# Side-chain edits at the interface of a minibinder with ScpB

Target, SMC-Scp complex subunit ScpB from Acetobacter (possibly a single domain): MADILLQTIRLAEALLFRGPGVVPATTLARALGPDVDISAVMQVVAERTSGLGFELVPVGDGWMFRTAADPGEALLTAT

Starting minibinder, 94 residues: SVFPTEEEMLRFYEEGGFDSEEDAAIAFLNSLEGAEEYLSDDKMDEFLARYIPDPANRARAKAYIQSMESDDERVEMLKALVAAQPLEVLIAAN

Predicted structure:
């Protein structure tokens, strides 16, 4: 019975918007509690924020929001 | 006003017995029926600037909040931004 509370999701989103920059997994674990599945929370956050011109990306041992690449720009950078 | 005044915050703090200014701000937001005043374009910008230092992330949060289906959801997100501030400060002070 691994329910993810909506308040937990909102707190994770708030931390990610506040930054600074990359939010480490250790920061998220302290804020959300030791029993929270951080990867599952991040998947829900990515789904909830999709389609708005930015995306949740893993960076090192954490996550951050960044501006989503334009499809045309992605092709140019994917040489 | 868009934000709780200092007097309004103190009243909620004193009357409610809140442990912190953040809890008092959340309680104040919870007491507002139709907190739509905070959801207007200019008022939301003022609110987000208080809690999100990075301008790019302010724009992202605003777009996210405005995409929500109801004002209740928007208010809950604003409350989460208030709640996150003490945790961010505690972690950064390490």

The site comprised a target helix running through Arg10, Phe17 and Arg18, with neighbouring helices, loops and strands. All structures, and all gains, losses and ties in binding, were computed rather than measured. Each candidate was made from, and compared with, the best design so far, termed the working design. Edits always refer to the binder.

## Helices 5 and 6 and the surroundings of target Phe17

The first candidate, p.Ala61Val/p.Tyr64Phe, altered two helix 5 residues lying against target Phe17; Tyr64 also hydrogen-bonded to target Glu13 and Arg48. Following these edits, the complex was predicted to be far less stable. Phe64 kept the packing but, lacking a hydroxyl, lost both bonds. Valine may also have crowded Phe17.

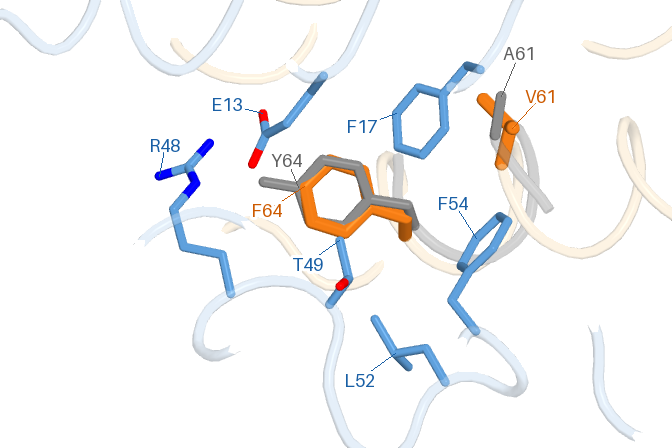
Edits p.Ala61Val/p.Tyr64Phe near target Glu13, Phe17 and Arg48, with old side chains gray, new ones orange and target residues blue. The close-ups each come from a single predicted structure, whose polar contacts are dashed; some don't hold up in repeat predictions, and the text doesn't count them.

In p.Ile52Asp/p.Asn57Val/p.Leu81Asn, the original loop isoleucine touched target Phe17 and Arg18, the asparagine bonded to the backbone of target Leu16 and Phe17, and the leucine met target Ala14. With these applied, predicted binding was reduced. Asp52 formed a salt bridge with Arg18, but the pose shifted, and the bridge apparently could not offset lost packing and backbone bonds.

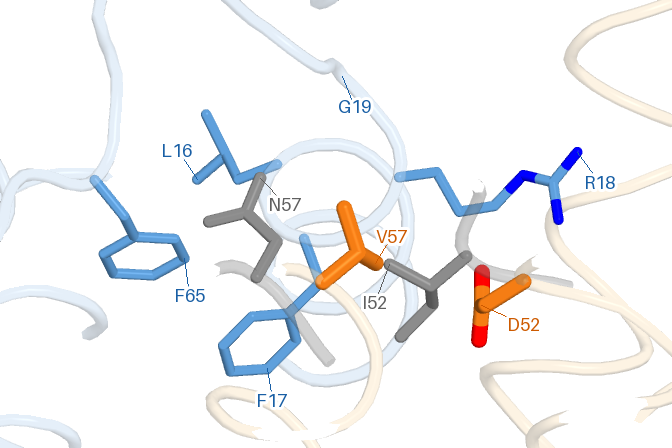
Edits p.Ile52Asp/p.Asn57Val beside target Leu16, Phe17 and Arg18.

The pair p.Asn57Gln/p.Gln85Asp lengthened that backbone-binding amide and replaced a helix 6 glutamine that grazed target Arg18. It left predicted affinity about as it was and was not retained. Gln57 kept the Leu16 bond but not the Phe17 bond, while Asp85 paired with Arg18; these changes may have cancelled.

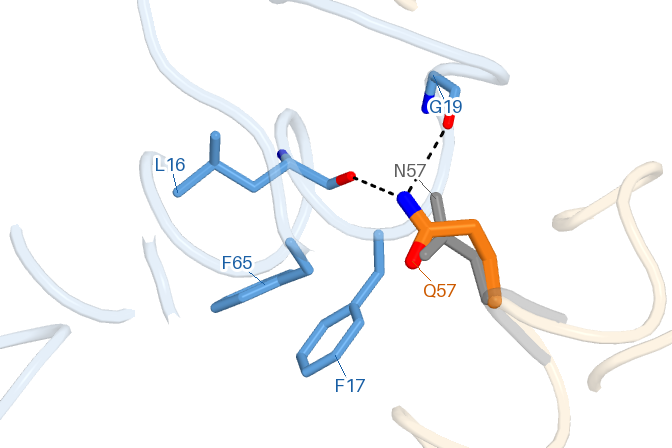
Edit p.Asn57Gln beside target Leu16, Phe17 and Gly19.

Candidate p.Asn57Leu/p.Ala61Tyr/p.Tyr64Glu changed three helix 5 residues contacting target Phe17. Set against the working design, its modelled binding was far inferior. No reliable pose emerged, so contacts could not be read. Removing hydrogen bonds, enlarging position 61 and placing an acid near target Glu13 were all plausible liabilities.

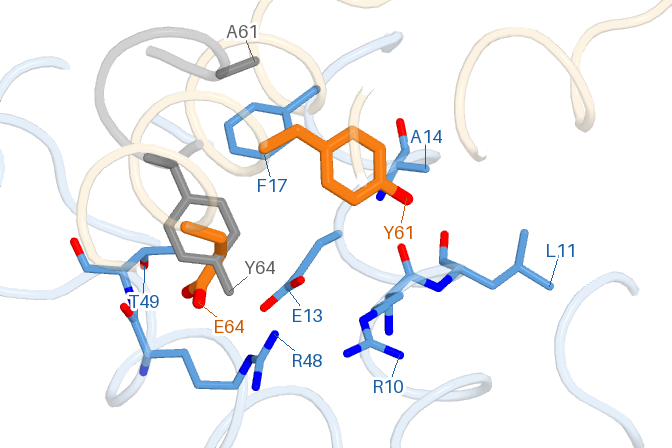
Edits p.Ala61Tyr/p.Tyr64Glu overlaid on the earlier design's pose, near target Glu13, Phe17 and Arg48.

In p.Glu76Ser/p.Ala80Ser/p.Asn94Gly, the first two positions lay on helix 6 against target Arg10, and the terminal asparagine brushed target Arg30. The resulting complex was computed to be about equally stable, and the edits were dropped. Both serines still touched Arg10, suggesting that small polar residues were tolerated there.

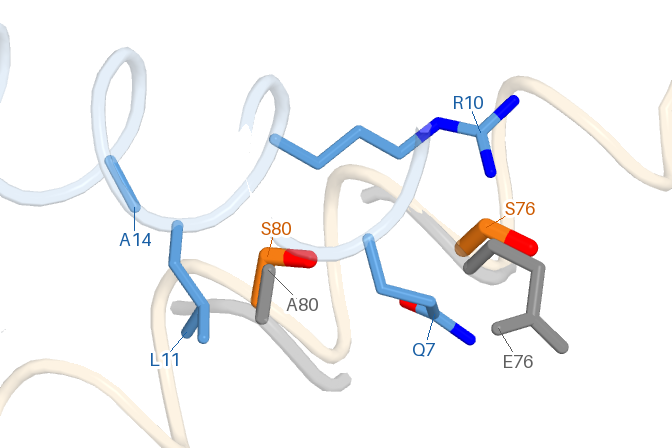
Edits p.Glu76Ser/p.Ala80Ser near target Gln7 and Arg10.

## Helices 1 and 2 and the segment facing target Arg18

Candidate p.Glu22Tyr/p.Tyr51Met/p.Asn57Gln replaced a helix 2 glutamate without steady target contact, a tyrosine whose backbone bonded to target Arg18, and the backbone-binding asparagine. With these applied, binding was presumably enhanced, and this became the working design. Tyr22 packed against target Thr8, Leu11 and Leu32 and hydrogen-bonded to Thr8 and the Ile4 backbone. Binder Ile26 and Asn30 also reached target Gln7. Met51 preserved the backbone bond, and Gln57 bonded to the backbone of target Leu16 and Gly19. Covering a nonpolar patch with helix 2 was the likeliest benefit, although no edit was tested alone.

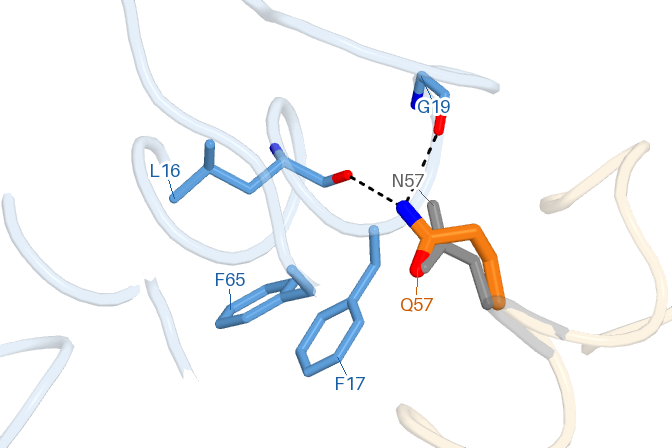
Edit p.Asn57Gln with target Leu16, Phe17 and Gly19.

The edits p.Tyr13Phe/p.Pro53Asp concerned a helix 1 tyrosine with no lasting target contact and a loop proline that skimmed target Arg18. They improved predicted affinity and were carried forward. Neither new residue touched the target steadily. Binder Gln57 gained a bond to the target Phe17 backbone, but the contacts otherwise left the gain unexplained.

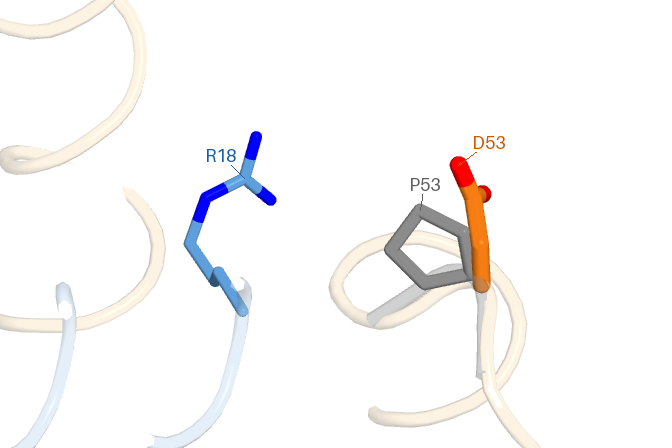
Edit p.Pro53Asp near target Arg18.

In p.Ile26Asn/p.Ile52Glu/p.Asp54Tyr, Ile26 had rested on target Gln7 and Leu11, Ile52 on target Phe17 and Arg18, and Asp54 lightly on target Pro20. Beside the working design, its computed binding was inferior. Asn26 lost Leu11 and Glu52 lost Phe17. New contacts with the target's Gly19–Pro20 loop seemingly did not repay the lost hydrophobic packing.

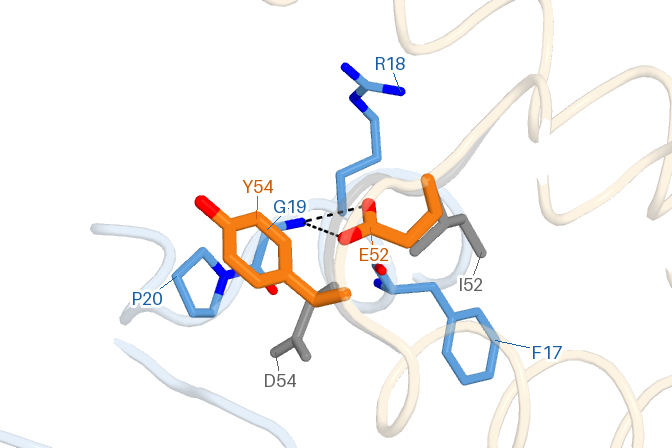
Edits p.Ile52Glu/p.Asp54Tyr beside target Phe17, Arg18, Gly19 and Pro20.

## The target's strands and the face around Leu11

Candidate p.Arg60Leu/p.Ala84Val altered an alanine touching target Ala14 and Leu15, and a helix 5 arginine that packed against target Phe17, Phe54, Phe65 and Arg66 while bonding to Thr67 and the Phe65 backbone. The complex was then predicted to be less stable. Val84 added contact with target Leu11, but Leu60 reached only Phe17 and Phe54, probably lacking the length and hydrogen-bond donors that the strand required.

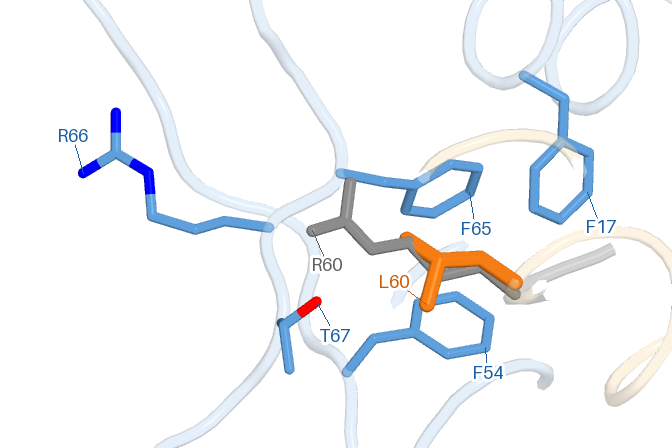
Edit p.Arg60Leu among target Phe17, Phe54, Phe65, Arg66 and Thr67.

With p.Tyr22Leu/p.Ala80Ile/p.Asn94Tyr, which replaced the tyrosine on target Thr8, Leu11 and Leu32 and residues near target Arg10 and Arg30, binding was presumably reduced. Leu22 lost the Thr8 bond and the Leu32 contact, and Tyr94 found no steady partner. Ile80 reached target Leu11 and Ala14, but its bulk may have hindered helix 2, which lost contacts with target Gln7.

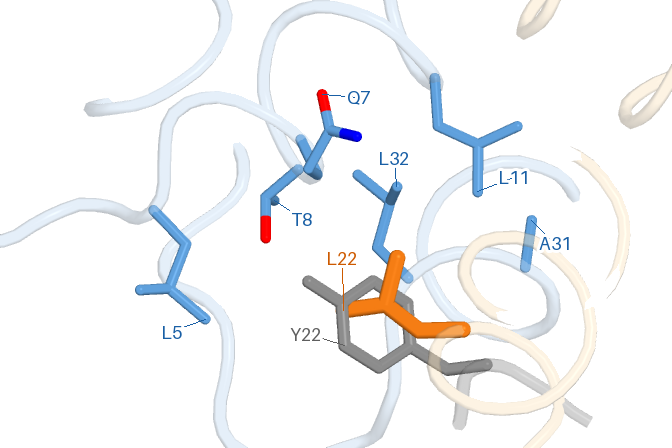
Edit p.Tyr22Leu near target Thr8, Leu11 and Leu32.

The pair p.Ala80Gln/p.Ile91Tyr enlarged helix 6 residues facing target Arg10 and target Arg30 and Ala31, respectively. It greatly weakened predicted affinity. Gln80 still met Arg10, but Tyr91 made no stable contact, and binder Tyr22 lost Thr8 and Leu32. Either larger side chain could have disturbed the seating of the helices.

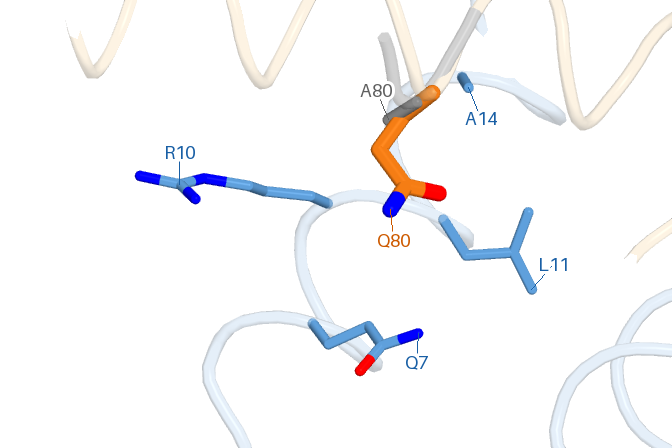
Edit p.Ala80Gln near target Gln7, Arg10, Leu11 and Ala14.

Candidate p.Gln57Leu/p.Glu76Trp replaced the glutamine bonded to the target backbone and a glutamate that now bonded to target Gln7 and formed a salt bridge with Arg10. Its modelled binding proved inferior to the working design's. Leu57 packed against target Phe65, and Trp76 against Gln7 and Arg10, but packing appeared a poor substitute for the polar bonds.

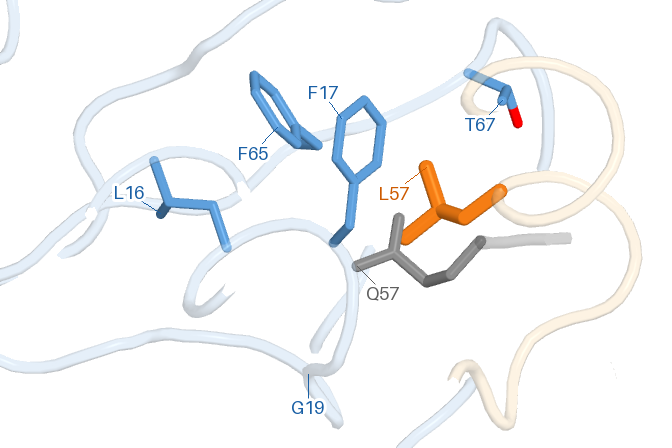
Edit p.Gln57Leu near target Leu16, Phe17, Gly19 and Phe65.

## Helices 2, 5 and 6 from edge to centre

In p.Leu29Met/p.Ile91Leu/p.Asn94Ser, Leu29 had touched target Gln7 and Leu11, Ile91 target Arg30 and Ala31, and Asn94 only the edge of Arg30. Predicted stability was essentially unchanged, and the edits were set aside. The Leu91 backbone and Ser94 bonded to Arg30, whereas Met29 kept only Leu11, perhaps an even exchange.

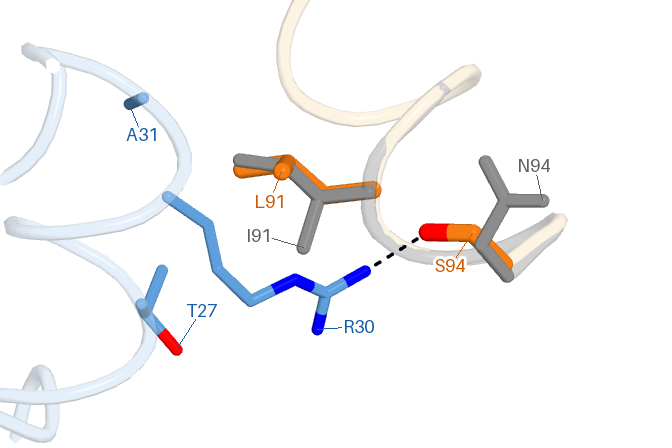
Edits p.Ile91Leu/p.Asn94Ser beside target Thr27, Arg30 and Ala31.

The pair p.Tyr22Thr/p.Ala80Glu revisited the tyrosine on the target's Leu11 patch and the alanine beside target Arg10. With it applied, expected binding was sharply reduced. Thr22, probably too short, made no steady contact, and helix 2 released target Gln7. Glu80 pressed against target Arg10, Leu11 and Ala14 without forming a salt bridge, placing a charge against partly nonpolar surface.

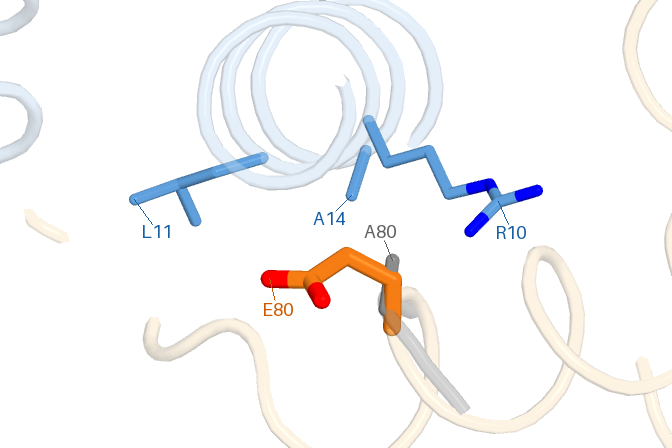
Edit p.Ala80Glu against target Arg10, Leu11 and Ala14.

The edits p.Ala61Ile/p.Tyr64Phe replaced the alanine on target Phe17 and the tyrosine bonded to target Glu13 and Arg48. They severely weakened predicted affinity, and no dependable pose was obtained. As with the first candidate, crowding at position 61 could not be separated from loss of the hydroxyl.

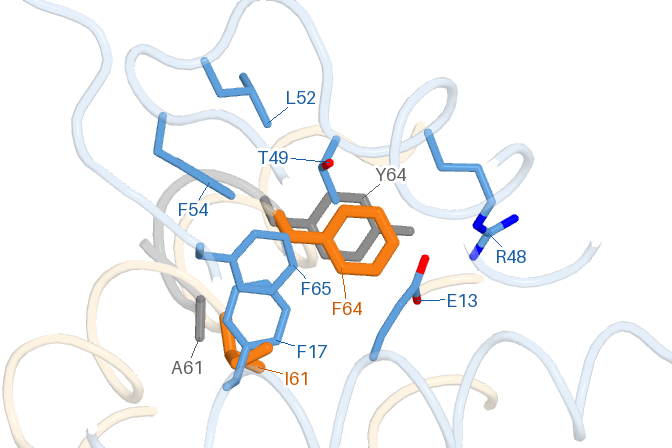
Edits p.Ala61Ile/p.Tyr64Phe overlaid on the earlier design's pose, near target Glu13, Phe17 and Arg48.

Candidate p.Met77Phe/p.Pro86Phe/p.Ile91Leu changed a methionine spanning target Arg10, Glu13, Ala14 and Phe17, a proline without steady contact, and the isoleucine on target Arg30 and Ala31. Its computed binding was practically indistinguishable from that of the working design, which stood. Phe77 touched only Phe17, Phe86 stayed unengaged, and the Leu91 backbone again bonded to Arg30. Aromatic packing may have compensated for the narrower reach.

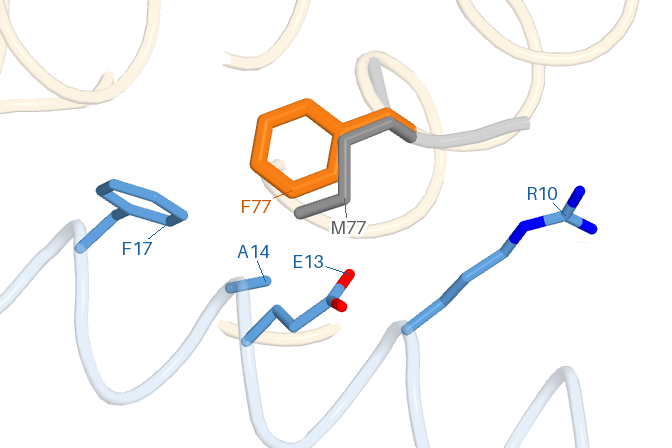
Edit p.Met77Phe near target Arg10, Glu13, Ala14 and Phe17.

## The resulting interface

The best design carried p.Tyr13Phe/p.Glu22Tyr/p.Tyr51Met/p.Pro53Asp/p.Asn57Gln. It had a confidently modelled interface and was predicted to bind far better than the starting design.

Its sequence: SVFPTEEEMLRFFEEGGFDSEYDAAIAFLNSLEGAEEYLSDDKMDEFLARMIDDPAQRARAKAYIQSMESDDERVEMLKALVAAQPLEVLIAAN

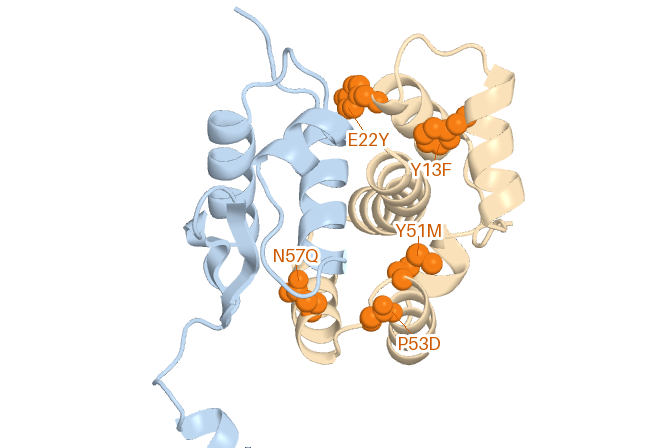
The whole final complex, with the target pale blue, the binder pale orange and side chains differing from the start as orange spheres.

Because edits came in groups, the preferences at single positions remained inferences. Around target Phe17, the predictions favored a binder with hydrophobic Ile52, an amide at 57 for the target backbone, a long hydrogen-bonding Arg60 for the strand, a small Ala61, and Tyr64 with its hydroxyl toward target Glu13 and Arg48. Over target Thr8, Leu11 and Leu32, they favored Tyr22 supported by nonpolar Ile26. Binder position 80 was best kept small, while 77 accepted methionine or phenylalanine and 91 isoleucine or leucine.

The predictions argued against bulk at binder positions 61 and 80, acids at 52, tyrosine at 91, shorter side chains at 22, and purely nonpolar residues at 57, 60 and 64. Candidates whose new side chains formed salt bridges with target Arg18 brought no predicted gain.